# Minibinder variants against a Halobacteriales acyl-CoA thioesterase

Target, acyl-CoA thioesterase from Halobacteriales: MPTLLDSKAESRRLVLPAQANAIRTAHGGNVLKWMEQTGSMSAMHFCSGEVITAGFDRSRFHNPIPEGDIALIDAYVYEVGTSSMTIRVRCFHENHKTGERSLTSDAKMVSVAVDEDGQSVDVPDLSVETEAGKRLQDEALNAEN

Starting binder: MNYEESFKLVVEYDSKTNEDVATLYDDKGNAIFQERFKPEEDNFKVVRRILKRKKEYIKKLNQ

Co-folded model of the target and the binder:
Amino acid sequence: MPTLLDSKAESRRLVLPAQANAIRTAHGGNVLKWMEQTGSMSAMHFCSGEVITAGFDRSRFHNPIPEGDIALIDAYVYEVGTSSMTIRVRCFHENHKTGERSLTSDAKMVSVAVDEDGQSVDVPDLSVETEAGKRLQDEALNAEN
Amino acid sequence: MNYEESFKLVVEYDSKTNEDVATLYDDKGNAIFQERFKPEEDNFKVVRRILKRKKEYIKKLNQ
């Protein structure tokens, strides 16, 4: 039975010139793509299978990520249904010189496990055994608004 | 000593080689499996391979 902590996934992206807007910060479309990809990795990690995105609801934070700094994205599964997984996806600006981090976006993503024909399949039950896992789950539930 | 096994899947971009690097870490920060791939490749094919290897690795640890 996979745990919340077993579902953890992370991406670290240096913001390149081609990925930045006219004011030299990461284009919002690239951040959304990276967040969705990281959330999908977490869902795949949890269910050991193929997934599709059923929903993505991002909280707005107006903390842009400058070109040359890092988009740090983490994700984990904190709730499950029959075939669905609810994932918290966070994006941080990490200063490449100091390592200081600030939250730029916090999202709720829903993925569905699918077979090779695109039909939904059951996912494992979620286990939240540790205090660290319970705290992360509570934080994700509170962040939903 | 019993180690609780929790794994983290990390993908990061290596600007020196223009590659993505997918790494599975244990809870102590050791890289268990790592694979480099082009950013344009199907990232999820690499993720699937690593997760299959993780499953086999855990199986051997439990023997």

All structures and binding outcomes here were predicted by computation, and none was measured.

## 1. F7I

F7I was disfavored by the calculation relative to the starting design, which remained the incumbent. The binder's loop residue F7 had only grazed target L5, D6, K8 and H45, yet the isoleucine mutant could not be placed reliably. Such light contacts did not explain the loss.

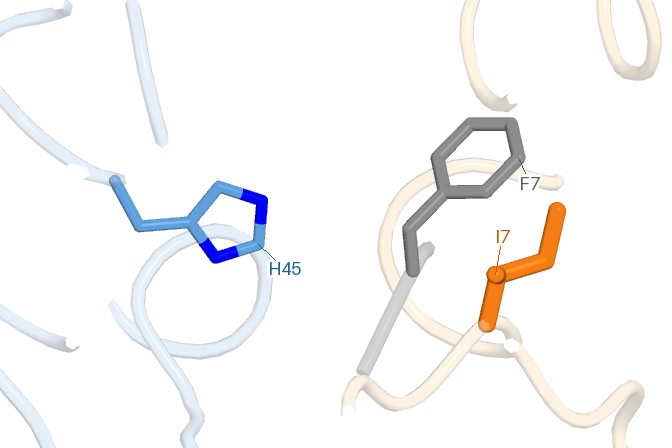
F7I beside target H45, with the old side chain in gray, the new one in orange and the target in blue. Dashes in these pictures mark polar contacts in a single prediction; the text follows the consensus of the predictions, so the two can differ.

## 2. K8L/N18D

The calculation favored K8L/N18D, which became the incumbent. On the binder's first strand, L8 gave up lysine's salt bridge to target E10 and packed against target K8 and E10, whose side-chain stems can offer nonpolar surface. Binder Y13 also gained contact with target L14. Position 18, on the second strand, had no lasting target contact either way, but neither replacement was tested alone.

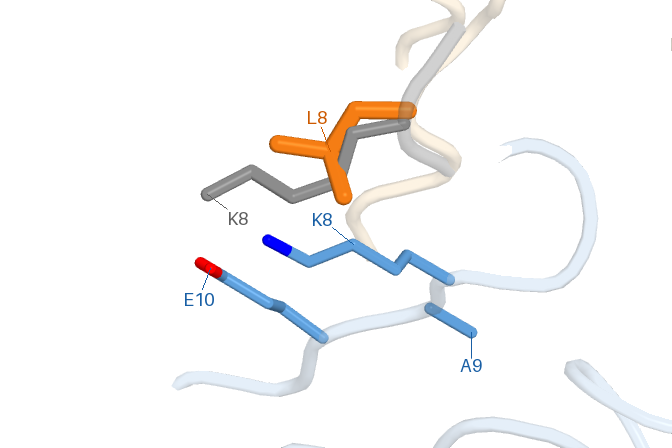
K8L with target K8, A9 and E10.

## 3. L24Q

L24Q was strongly disfavored and was dropped. The leucine, on the binder's second strand, had only brushed target H45, but glutamine left no dependable binding pose. A polar amide may have disturbed the binder's own hydrophobic packing.

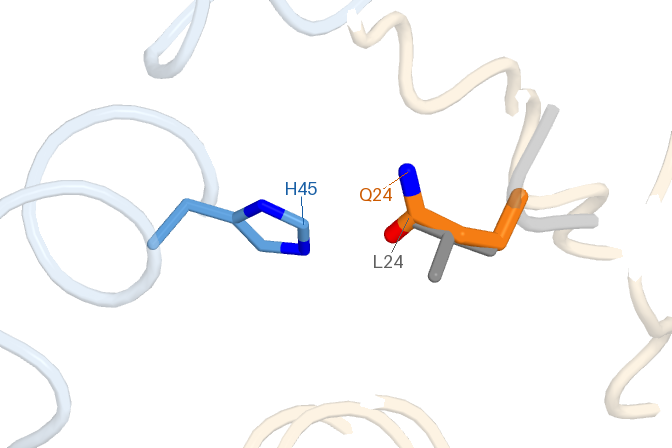
L24Q near target H45.

## 4. K54Y

The calculation strongly disfavored K54Y, so the incumbent stood. From the binder's helix, K54 had hydrogen-bonded to target H45 and lain against it. The mutant had no reliable pose, suggesting that a rigid ring could not stand in for lysine's flexible reach.

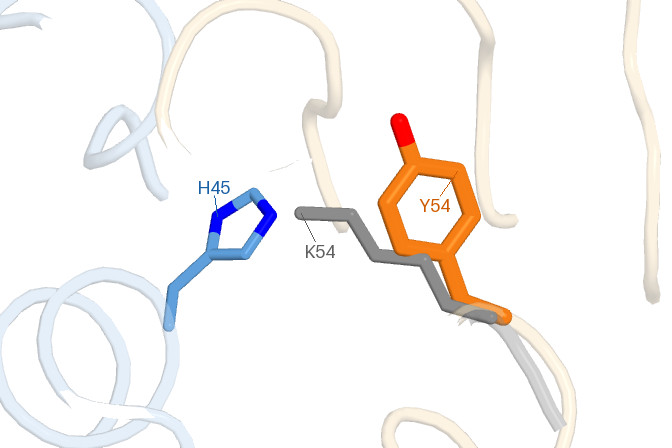
K54Y at target H45, with the mutant superposed on the earlier design's pose.

## 5. V11W

V11W was disfavored and set aside. Binder V11 had paired its backbone with target E10 and R12, joining the two proteins' strands, while its side chain rested on target M41. With tryptophan the pose became uncertain, probably because the indole was too large to let the strands meet.

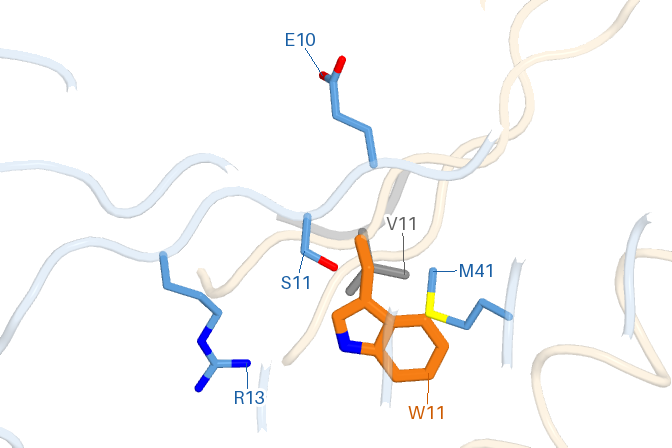
V11W among target E10, S11, R13 and M41.

## 6. E12V

E12V was also disfavored, leaving the incumbent in place. The binder's first-strand glutamate had lain along target R12 and formed a salt bridge with it. Valine suits strands but is short and uncharged, which may explain why no trustworthy complex emerged.

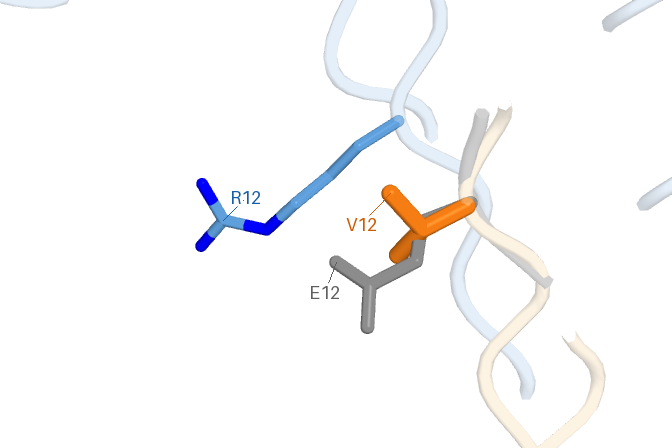
E12V opposite target R12.

## 7. F7L

The calculation disfavored F7L, and F7 stayed. Binder L7 kept the same faint contacts with target L5, D6, K8 and H45, while binder Y13 lost its packing on target L14. Since both aliphatic replacements fared worse, the ring may have helped shape the binder's loop.

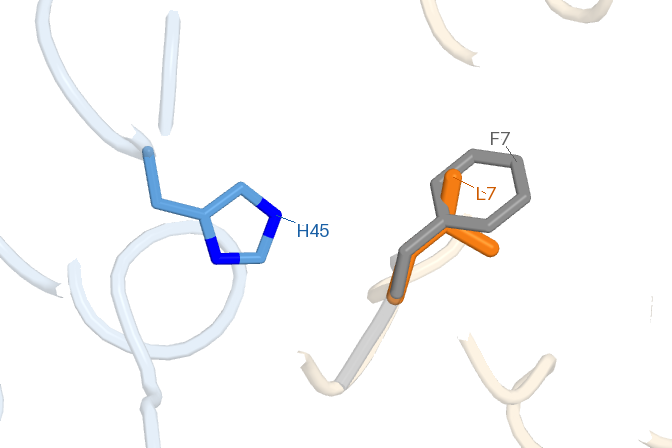
F7L beside target H45.

## 8. E5R/L9I

E5R/L9I was disfavored and not kept. Binder loop position 5 only skimmed target D6 with either charge. On the first strand, L9 had backbone hydrogen bonds to target K8 and E10 and packed on M41. I9 kept the E10 bond alone and packed on target H45 instead. Branching near the backbone may have shifted the fit, though the two replacements were not separated.

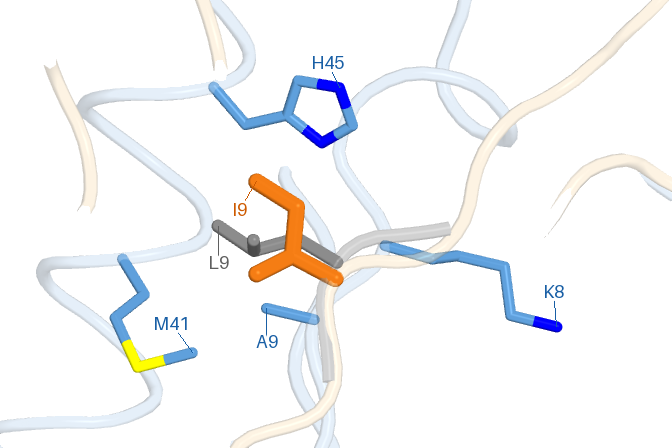
L9I with target K8, A9, M41 and H45.

## 9. Y13K/R48V

Y13K/R48V was heavily disfavored by the calculation and was discarded. Binder Y13 had bonded through its backbone to target R12 and covered L14 and L16, while R48, on the binder's helix, had packed and ion-paired with target E50. The mutant lacked a credible pose. Either placing a charge against the leucines or removing the salt bridge could have been responsible.

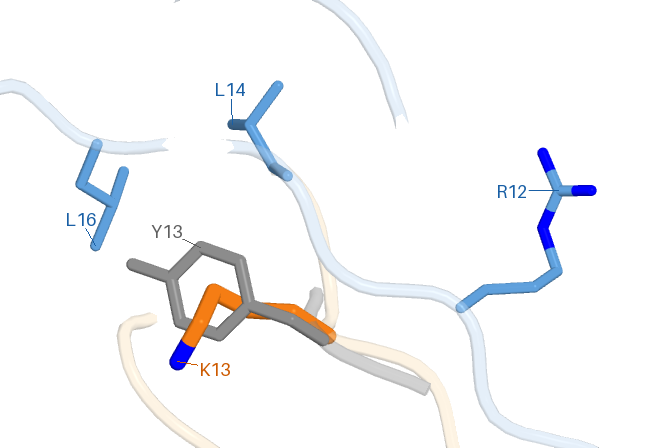
Y13K near target R12, L14 and L16, with the mutant superposed on the earlier design's pose.

## 10. Y13I

Y13I alone was disfavored, and the incumbent held. Binder I13 retained the backbone bond to target R12 but packed on R13 rather than L14 and L16. Binder L9 also lost target M41, and binder D20 lost its salt bridge to target R13. Hydrophobicity apparently was not enough without tyrosine's reach.

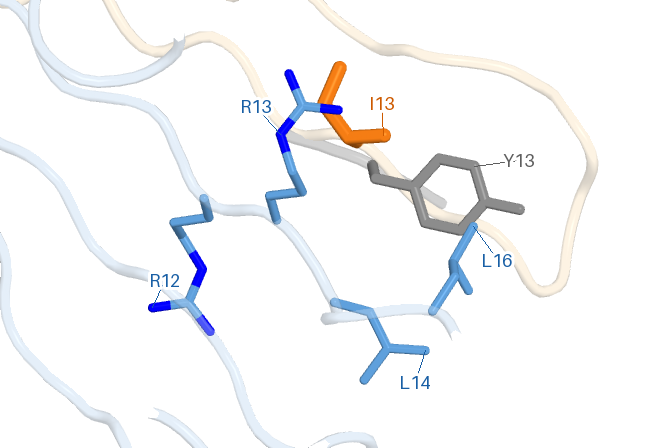
Y13I with target R12, R13, L14 and L16.

## 11. V11I/F44L

The calculation was indifferent to V11I/F44L, which was not adopted. Binder I11 preserved valine's strand pairing and contact with target M41. On the binder's helix, L44 kept target S40 and M44 but lost phenylalanine's contacts with Q37 and M41. These modest hydrophobic changes were tolerated together, though one could have offset the other.

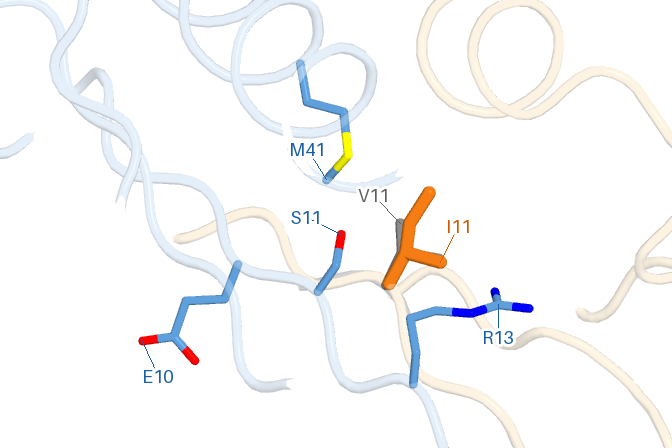
V11I among target E10, S11, R13 and M41.

## 12. V10N

V10N was neither favored nor disfavored, so V10 remained. This first-strand binder position traded packing on target E10 for a hydrogen bond to it, and binder L9 picked up target H45. Polar and nonpolar contact seemed about equally acceptable here.

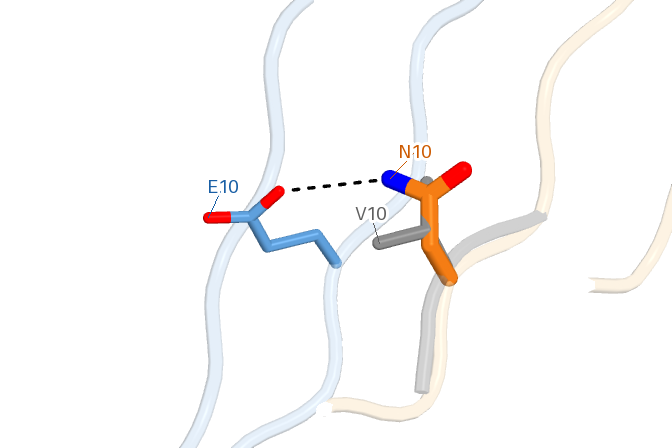
V10N opposite target E10.

## 13. L9Y

L9Y was strongly disfavored and went no further. Binder L9 had combined backbone pairing to target K8 and E10 with packing on M41, whereas tyrosine gave no convincing pose. Together with the earlier mutant containing I9, this suggested a site sensitive to side-chain shape.

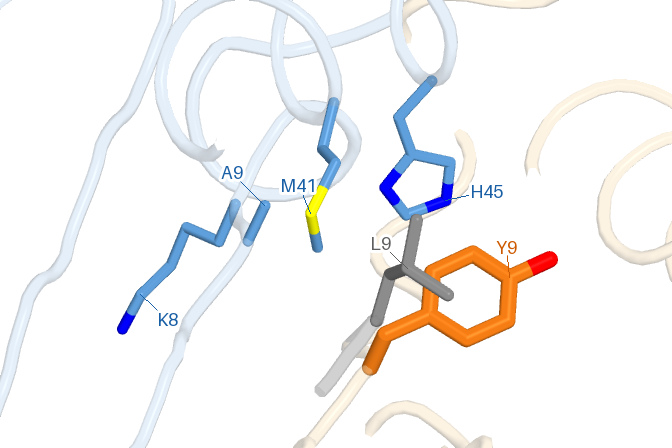
L9Y near target K8, A9, M41 and H45, with the mutant superposed on the earlier design's pose.

## 14. L24M/L51F

The calculation sharply disfavored L24M/L51F, and the incumbent was retained. Binder L24 had lightly touched target H45, and the helix residue L51 had packed on target M44 and H45. The mutant could not be positioned with confidence. Phenylalanine may have crowded the interface, but position 24 had already proved sensitive, so the cause stayed unresolved.

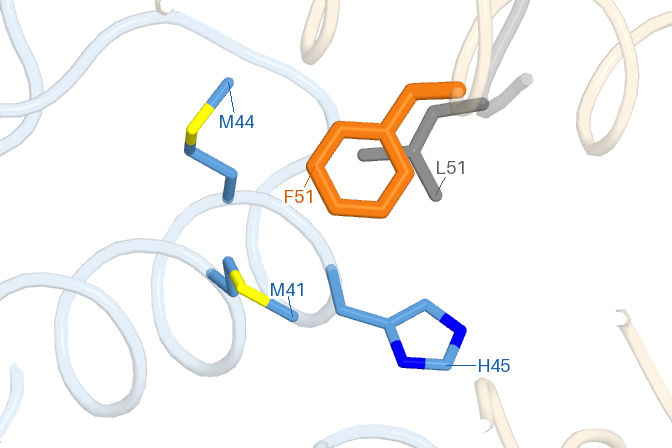
L51F near target M41, M44 and H45, with the mutant superposed on the earlier design's pose.

## 15. E4K/S15P

E4K/S15P was favored by the calculation and became the incumbent. In the loop after the binder's first strand, P15 packed on target L14, which serine had scarcely reached. Proline's nonpolar ring suits a leucine neighbor and may have stiffened the loop. Binder position 4 had no persistent target contact before or after, and binder K54 stopped packing on target H45. The gain could not be assigned to either replacement alone.

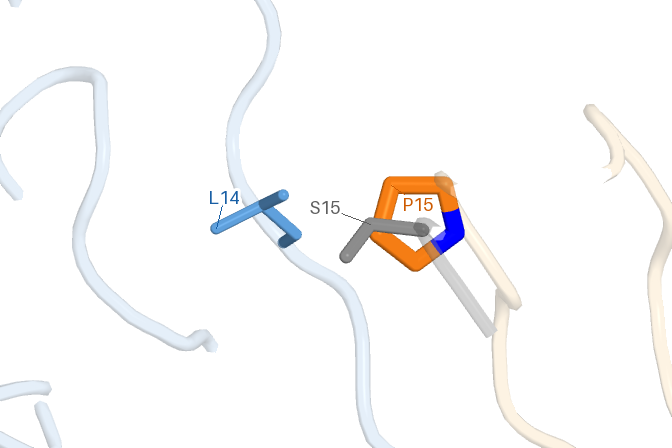
S15P beside target L14.

## 16. N43L

The calculation favored N43L, and it was carried forward. On the binder's helix, asparagine had made only glancing contact with target Q37, whereas leucine packed on target M41, plausibly extending the hydrophobic cover provided by binder L9 and V11. Binder K4 also gained a hydrogen bond to the backbone of target M1, and binder K54 packed on target H45 again.

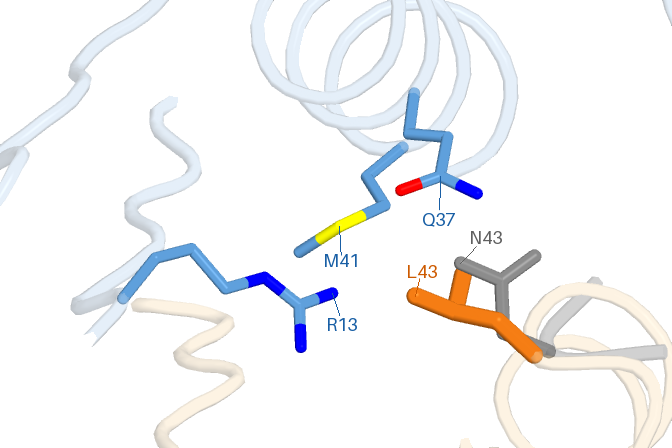
N43L with target R13, Q37 and M41.

## 17. S6P

S6P was favored and took over as the incumbent. The binder's loop serine had hardly met target D6, but proline packed on target L5. Binder K4 lost its bond to target M1, so the gain did not depend on that bond. Nonpolar contact and a less flexible loop were both plausible reasons.

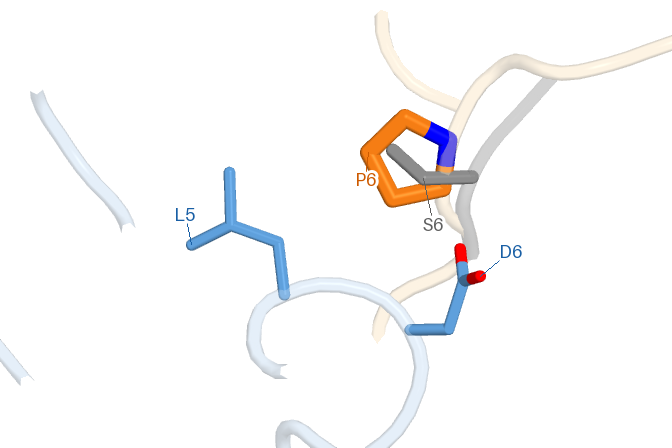
S6P near target L5 and D6.

## 18. F33L

F33L left the calculated outcome essentially unchanged and was not kept. Neither side chain at this position on the binder's third strand contacted the target consistently. Binder L43 gained packing on target Q37, without evident benefit.

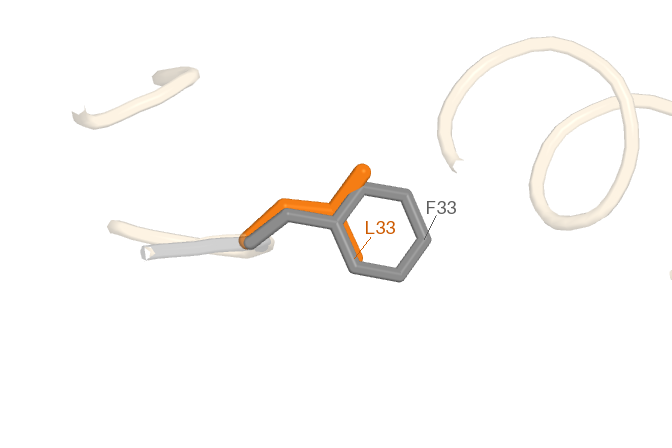
F33L, with no target residue close enough to be drawn.

## The best design and the target's preferences

The best design was the incumbent from mutant 17, carrying E4K/S6P/K8L/S15P/N18D/N43L. The calculation strongly favored it over the starting binder and modelled its interface with confidence.

Final binder: MNYKEPFLLVVEYDPKTDEDVATLYDDKGNAIFQERFKPEEDLFKVVRRILKRKKEYIKKLNQ

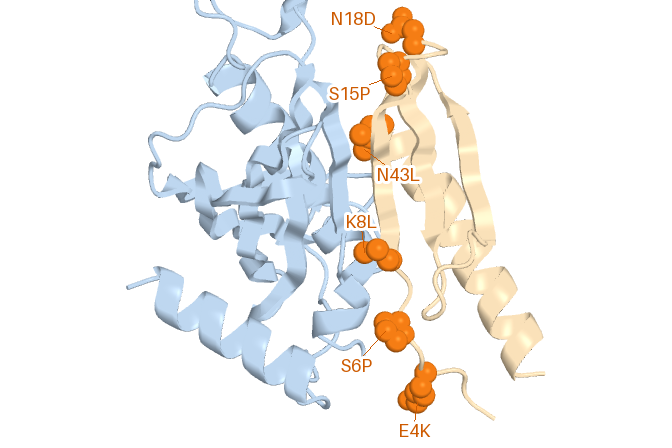
The final complex, with the target in pale blue, the binder in pale orange and the side chains that differ from the start as orange spheres.

The predictions favored a binder strand whose residues 9, 11 and 13 paired through their backbones with target E10 and R12. Its preferred side chains were leucine at 9 and valine or possibly isoleucine at 11, both against target M41, and tyrosine at 13, reaching target L16. Glutamate was preferred to valine at 12, opposite target R12, although in the final model it only packed there. Position 10 accepted valine or asparagine.

The other main surface was the binder's helix, where nonpolar L43, F44, V47 and L51 covered the target helix around M41, M44 and H45. Around this patch, binder R48 paired with target E50, binder D20 with target R13, and binder K54 hydrogen-bonded to target H45.

The favored mutants all added nonpolar contact: binder P6 on target L5, L8 on target K8 and E10, P15 on target L14, and L43 on target M41. Only P6 and L43 were tested singly. The predictions argued against large aromatic residues at binder positions 9, 11 and 54, and possibly 51, and against shortening Y13. They also favored keeping binder F7 and L24, even though both made little contact with the target.